Researcher: The target is an HTH hxlR-type domain-containing protein from Actinomycetes: MADPDTHDQTADFEHIDDEVCRSFQRSIEIAGRKWSAAVLMASMRGARRFVEYRSRITGISNQLLSQRLGELEGHGLIERVVVPSTPVQISYRPTDKGASLMRVLHPLVEWSVDNDPLNAPPG

The starting antibody Fv, with heavy (HC) and light (LC) chains each numbered sequentially, is: VH: QVQLVQSGAEVKKPGASVKVSCKASGYTSDDQYMHWVRQAPGQGLEWMGRIFPGFGLIKYAPRLQDRVTMTRDTSTSTVYMELSSLRSEDTAVYYCARDERPYSSDMEYWGQGTTVTVSS VL: DVVMTQSPLSLPVTLGQPASISCKSSQSLGENVIHLSLNWFQQRPGQSPRRLIYEISNRASGVPDRFSGSGSGTDFTLKISRVEAEDVGVYYCMQGSLRSSTFGQGTRLEIK

This is the structural model for those sequences.
């Protein structure tokens, strides 16, 4: 039996699709993990070798960068390519899925620059 | 290869407005920033602002934000810059420039420039 | 706004000799998520600017290897190992970010 405040009037509320909400939550948890968007963005900008990612992401440790690359690879957003050379060369590049995710995130990145009160303006 | 072609030279009186177009051709995408940069005679380069045509996301240089308007027409791969309340110091060559890589302000491709003369 | 300051503003160089141009930013270009980048451009007389260096040290396509960029934080340098006659022009550094882009004043390189 419904609470007095939730009787038949709850049918007037817009129903939120639970599966869509959970899918969105999973996507935002991937993208919102510390450094994950930065790593993916660096990849979109042309980083390939591990040291190139590190140089573009101020403050990330080698261990954390390795973890984030592995996680993004596991989600199919970045692919790890082994180049047979001497010495062996490891390259991390964005997948089509990773590029698609970054395109979807682009307006949020611009919004954040404008609206994050903790982001000190560069000028 | 990307080519940026701008509209022709303009002569304007103080107080008028000017609208310059920049059409991208070749391998192009609405997912790259387009910038406007001007250069007064004998002077350096001044960034005026940028637009991301795919979403219509715009940033203006603070010194010009009250007078500049940027728009786009994605169906023709064209961006526009309109500068209002023209003054003699607005006499310059106006360039459009386009980024090569996403999320980078690298301005790899440049238009030929449009001369705008504001004469009193 | 990030202010970019170049020195020298005028640079006469003998053919075949090296040249070096300094660019200093008013704030560090690597400290936050707004994706500051440092680029170098060449503008030959009567021409549109041409990108030479992107992201501090990467040569753009078709740029000779006598051009190199370096630096970090607030201090950046463009070097030309052996100046050639076609290098005459004005050189600009630029910071680029999602918030804004800012050019230095330019350095006019001339052959003496």
């Amino acid at each position: 039996m419904a609470d007095p405040d939730t009787h038949d009037q709850t049918a007037d509320f817009e129903h939120i699709d639970d599966e869509v909400c959970r899918s969105f939550q999973r996507s935002i948890e991937i993208a919102g993990r510390k450094w994950s968007a930065a790593v993916l963005m660096a990849s979109m900008r042309g980083a390939r070798r591990f040291v190139e990612y590190r140089s573009r992401i101020t403050g990330i440790s080698n261990q954390l960068l390795s973890q984030r690359l592995g996680e993004l690879e596991g989600h199919g957003l970045i692919e790890r390519v082994v180049v047979p050379s001497t010495p062996v060369q490891i390259s991390y590049r964005p997948t089509d899925k990773g590029a698609s995710l970054m395109r979807v995130l682009h307006p949020l990145v611009e919004w954040s620059v404008d609206n994050d009160p903790l982001n000190a303006p560069p000028g | 290869q990307v080519q940026l072609v701008q509209s022709g030279a303009e002569v304007k009186k103080p107080g008028a407005s000017v609208k310059v177009s920049c059409k991208a051709s070749g391998y192009t995408s609405d997912d790259q920033y387009m910038h406007w940069v001007r250069q007064a005679p004998g002077q350096g380069l001044e960034w005026m602002g940028r637009i991301f045509p795919g979403f219509g996301l715009i940033k203006y240089a603070p010194r010009l934000q009250d007078r500049v308007t940027m728009t786009r027409d994605t169906s023709t791969s064209t961006v526009y810059m309109e500068l209002s309340s023209l003054r003699s110091e607005d006499t310059a060559v106006y360039y459009c420039a386009r980024d090569e890589r996403p999320y980078s302000s690298d301005m790899e491709y440049w238009g030929q420039g449009t001369t705008v003369t504001v004469s009193s | 706004d990030v202010v970019m300051t170049q020195s020298p503003l005028s640079l006469p160089v003998t053919l075949g000799q090296p040249a070096s141009i300094s660019c200093k930013s008013s704030q560090s270009l690597g400290e936050n998520v707004i994706h500051l980048s440092l680029n170098w451009f060449q503008q030959r007389p009567g021409q549109s600017p041409r990108r030479l260096i992107y992201e501090i040290s990467n040569r753009a396509s078709g740029v000779p290897d006598r051009f190199s960029g370096s630096g970090s934080g607030t201090d950046f340098t463009l070097k030309i190992s052996r100046v050639e006659a076609e290098d005459v022009g004005v050189y600009y550094c630029m910071q680029g970010s999602l918030r804004s882009s800012t050019f230095g004043q330019g350095t006019r390189l001339e052959i003496k």

Modeller: All structures and outcomes here are computed predictions, not measurements, and real binding may differ.

Researcher: How does HC P102M alter the way the binder recognises the target?

Modeller: Predicted recognition improves, making this the running best. HC Pro102 rests against target Met44, whereas methionine reaches target Arg103. Nearby, HC Tyr103 gains a hydrogen bond to target His106. A longer, more flexible residue may let CDR-H3 settle better.

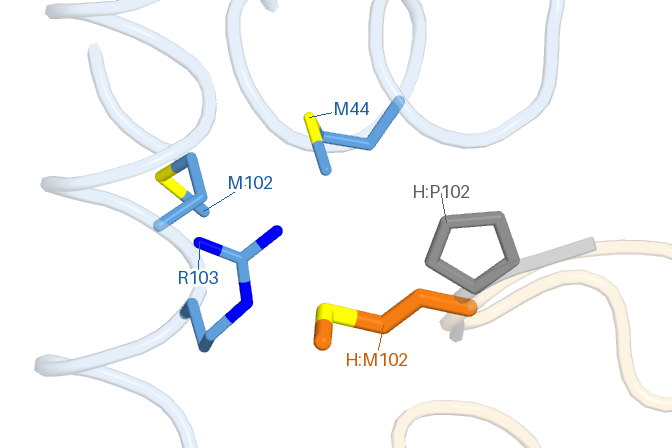
HC P102M, with the old side chain gray, the new one orange, and target Met44, Met102 and Arg103 blue. Only one of the repeated predictions is pictured each time, with dashes for its possible hydrogen bonds; the discussion ignores those that don't recur across predictions.

Researcher: Is HC Y103F + LC S37N an improvement over the running best?

Modeller: No, it's a predicted step backward. Phenylalanine keeps the ring among target Met41, Met44 and Met102 but loses the hydrogen bond to target His106. LC residue 37 only grazes target Arg45 either way. The missing hydroxyl is a plausible cause, though the swaps aren't separated.

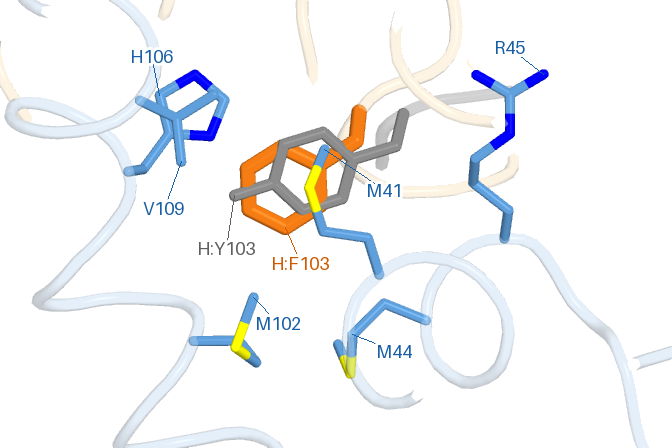
HC Y103F among target Met41, Met44, Met102 and His106.

Researcher: How would LC H35L change engagement with the target?

Modeller: Modelled engagement is essentially unchanged, so the swap isn't kept. Histidine skims target Met41 and Arg45, while leucine sits firmly against that methionine. Lost LC contacts with target Trp35 and Asn119 may offset the gain.

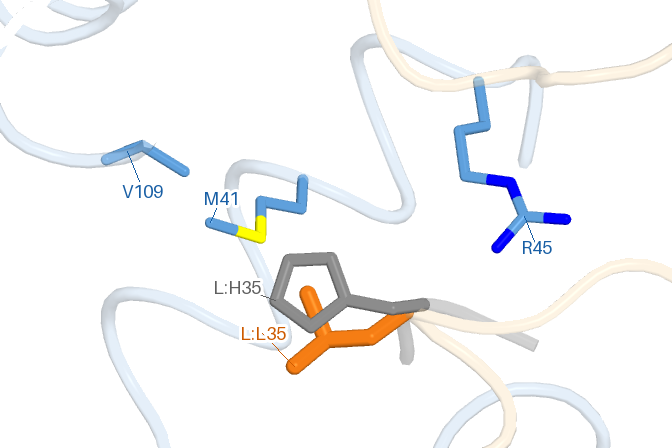
LC H35L near target Met41, Arg45 and Val109.

Researcher: What does HC Y33H + HC L57Y do to recognition?

Modeller: It's predicted to stay about level, and the running best stands. Histidine preserves the hydrogen bond to target Glu110 but gives up target His106. HC Tyr57 lies against target Glu110 as leucine does, but loses target Pro107. New contacts from HC Tyr103, including target Val109, may compensate.

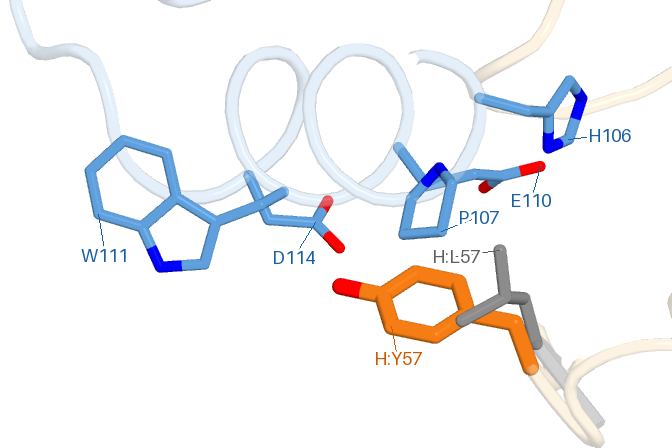
HC L57Y beside target His106, Pro107 and Glu110.

Researcher: Does HC Y103K + LC V33L improve on the running best?

Modeller: No, it's predicted to be far worse. In the running best, HC Tyr103 nestles among the target's methionines and LC Val33 touches target Trp35 and Thr58. The variant can't be placed reliably, so its contacts are unknown. Putting a charge in that greasy pocket is probably costly, though the LC swap may contribute.

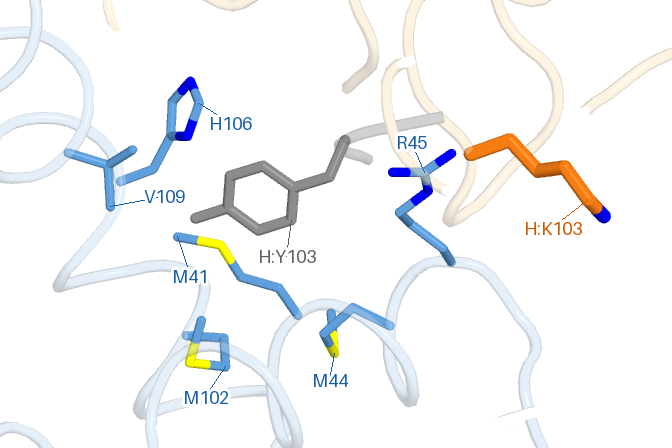
HC Y103K laid onto the earlier design's pose, with target Met41, Met44, Met102 and His106.

Researcher: How would HC R101E + LC S37G change engagement?

Modeller: Expected engagement weakens. HC Arg101 lies along target Arg45 and Gly46, despite the nearby positive charge of target Arg48. Glutamate removes that repulsion but finds no lasting contact, and glycine loses serine's faint touch on target Arg45. Packing may matter more than charge here.

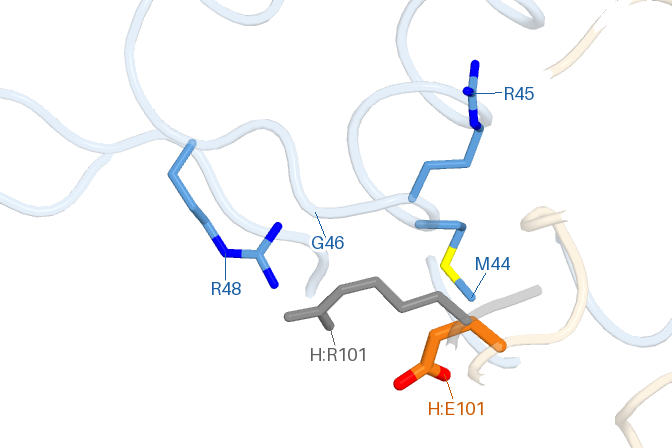
HC R101E near target Arg45, Gly46 and Arg48.

Researcher: How does HC R50H alter recognition?

Modeller: Predicted recognition worsens. HC Arg50 forms a salt bridge with target Glu110, while histidine holds onto nothing. It's probably too short and too rarely charged to stand in.

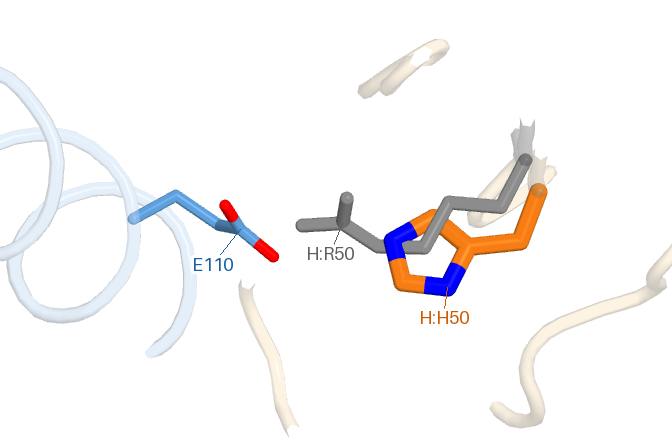
HC R50H with target Glu110.

Researcher: Is HC G54Y + LC L36V an improvement?

Modeller: Yes, a predicted improvement, and both swaps join the running best. Tyrosine leans on target Arg103, where glycine has no stable contact. LC Leu36 only brushes target Arg45, whereas the valine's backbone hydrogen-bonds to it. HC Met102 also gains packing with target Met102, and HC Tyr103 with target Val109. Either swap, or both, could be responsible.

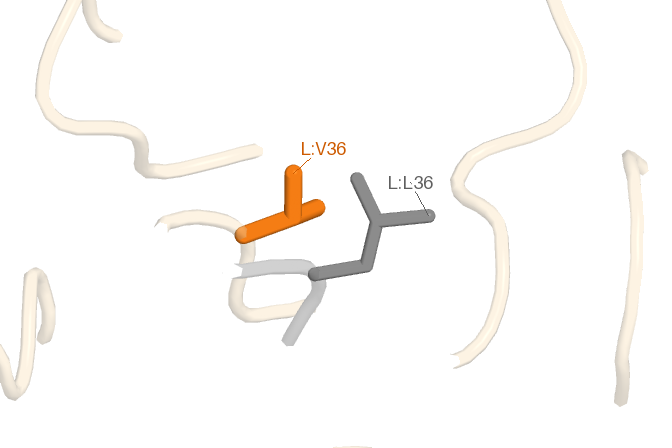
LC L36V, with no target residue close enough to be drawn.

Researcher: What would HC R50E do to engagement?

Modeller: It weakens modelled engagement greatly. The salt bridge to target Glu110 gives way to neighbouring negative charges, and HC Tyr33 stops packing there. HC Lys59 picks up a bridge to that glutamate, apparently without making up for the repulsion.

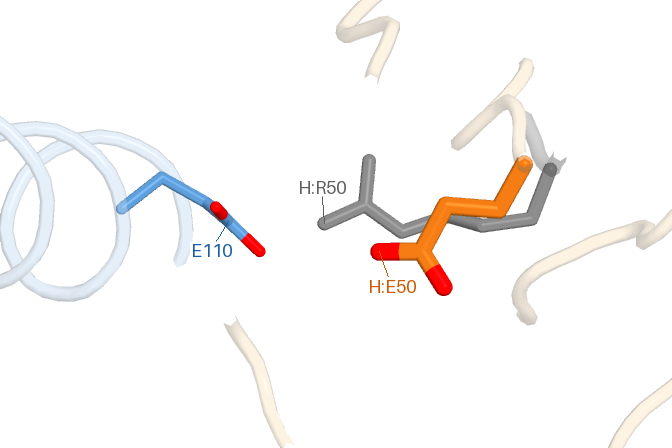
HC R50E with target Glu110.

Researcher: How does HC F52Y + HC Y103I affect recognition?

Modeller: Predicted recognition worsens sharply. Both original rings contact target His106, and HC Tyr103 also fills the methionine pocket. No dependable bound arrangement emerges for the variant. Branched isoleucine may fill that pocket poorly, but I can't rule out the added hydroxyl at HC 52.

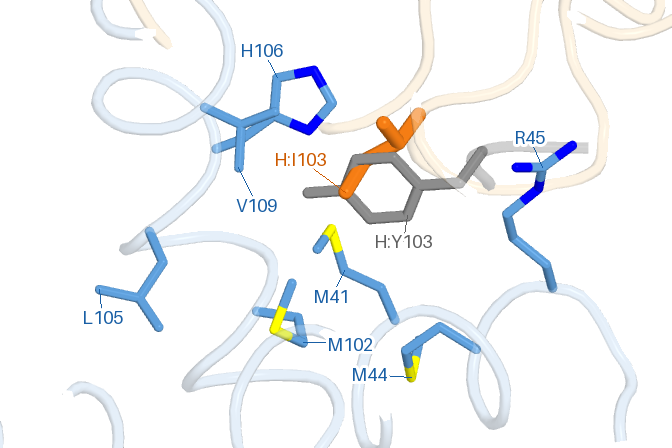
HC Y103I among target Met41, Met44, Met102 and His106.

Researcher: Does HC F55D + LC V33E improve on the running best?

Modeller: Yes, it's predicted to, and both are carried forward. HC residue 55 trades hydrophobic contact with target Val104 and Pro107 for packing and a hydrogen bond with target His106, a suitable partner for a carboxylate. HC Leu57 also reaches that histidine, and HC Lys59 bridges to target Glu110. LC residue 33 makes only glancing contact before and after, though this round doesn't isolate either swap.

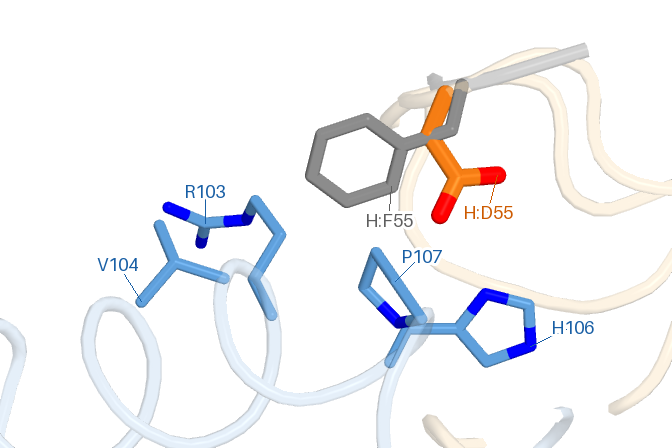
HC F55D beside target Val104, His106 and Pro107.

Researcher: How would LC H35F change engagement?

Modeller: Computed engagement is about the same, so histidine stays. Phenylalanine retains the contact with target Arg45 and adds target Met41. The contacts don't explain why that brings no gain.

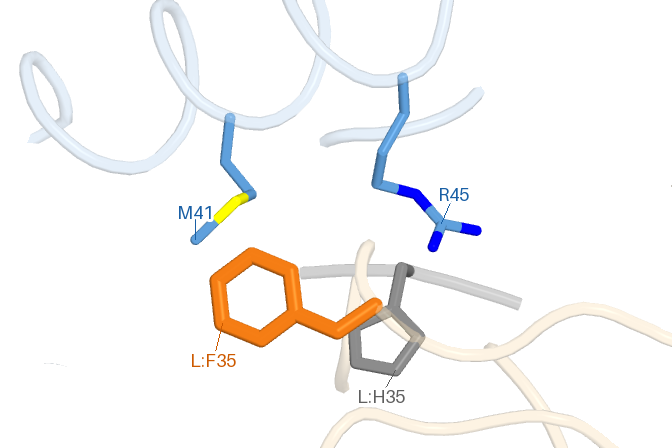
LC H35F with target Met41 and Arg45.

Researcher: How does LC E33T + LC S37Y alter recognition?

Modeller: Predicted recognition is much the same, and neither is kept. Threonine loses glutamate's faint contacts with target Arg56, Ile57 and Thr58. Tyrosine presses against and hydrogen-bonds to target Arg45, which serine only skims. However, that arginine loses its bonds to HC Ser104 and LC Glu55, so it may simply be exchanging partners.

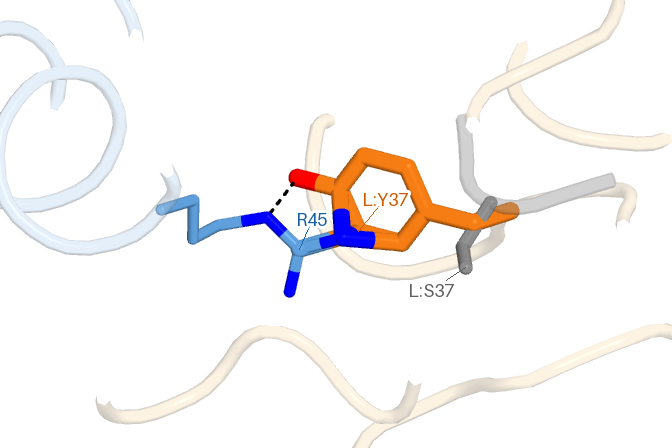
LC S37Y with target Arg45.

Researcher: Is HC D55E an improvement?

Modeller: No, it's a large predicted step backward. Glutamate rests on target Pro107 and loses aspartate's hydrogen bond to target His106. HC Leu57 also leaves that histidine, and HC Lys59 loses target Glu110. With the charge unchanged, the extra methylene probably puts the carboxylate out of position.

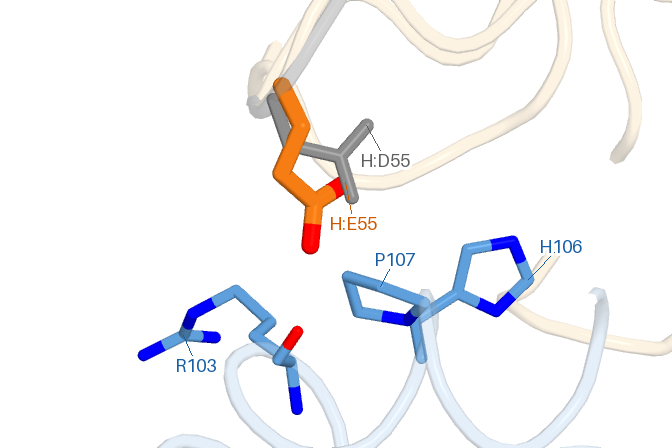
HC D55E near target Arg103, His106 and Pro107.

Researcher: How would LC I34P + LC H35F change engagement?

Modeller: It leaves expected engagement about level, so neither is adopted. Proline gives up isoleucine's contacts with target Ala38 and Met41. Phenylalanine takes those over, adds target Ala42 and, like histidine, touches target Arg45, now with a backbone hydrogen bond. Loss and gain seem to cancel.

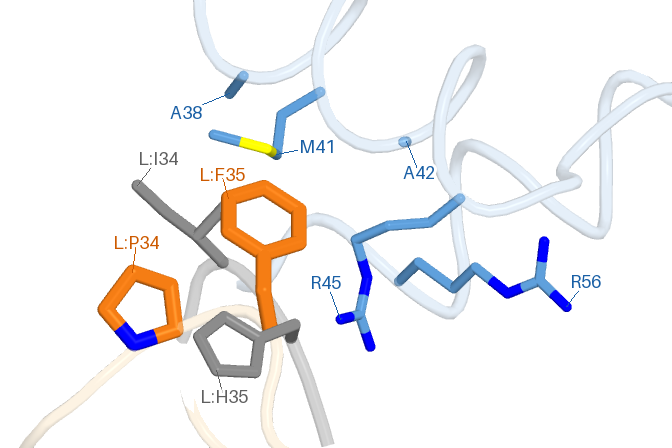
LC I34P + LC H35F beside target Ala38, Met41, Ala42 and Arg45.

Researcher: Which design ranks best overall?

Modeller: The one with HC G54Y + HC F55D + HC P102M + LC V33E + LC L36V. It's predicted to bind far better than the start, with a confidently modelled interface: VH: QVQLVQSGAEVKKPGASVKVSCKASGYTSDDQYMHWVRQAPGQGLEWMGRIFPYDGLIKYAPRLQDRVTMTRDTSTSTVYMELSSLRSEDTAVYYCARDERMYSSDMEYWGQGTTVTVSS VL: DVVMTQSPLSLPVTLGQPASISCKSSQSLGENEIHVSLNWFQQRPGQSPRRLIYEISNRASGVPDRFSGSGSGTDFTLKISRVEAEDVGVYYCMQGSLRSSTFGQGTRLEIK

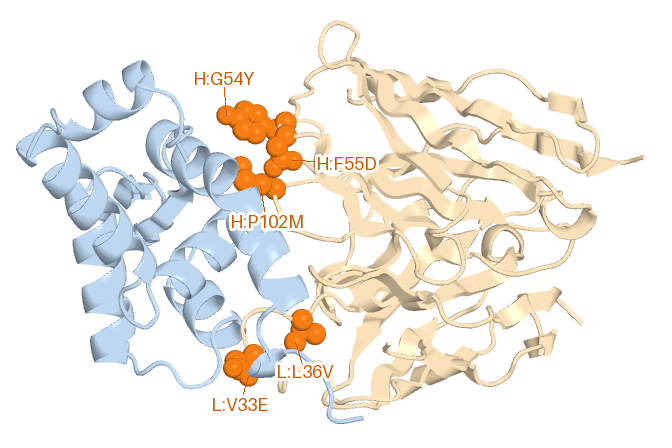
The whole final complex, with the target pale blue, the binder pale orange and side chains that differ from the start as orange spheres.

Researcher: What does this target want from a binder?

Modeller: The predictions favor tyrosine at HC 103, in the pocket lined by target Met41, Met44 and Met102, with a flexible methionine at HC 102. They favor a long positive side chain, HC Arg50, opposite target Glu110, and a short hydrogen-bond acceptor, HC Asp55, at target His106. HC Tyr54 against target Arg103, and HC Arg101 and LC Val36 at target Arg45, also look useful, although their support, like that for HC Tyr103, comes from paired swaps.

Extra packing from LC 35 or 37 brings little predicted benefit. The changes to avoid are histidine or especially an acid at HC 50, lengthening HC Asp55 to glutamate, and probably removing the aromatic ring at HC 103.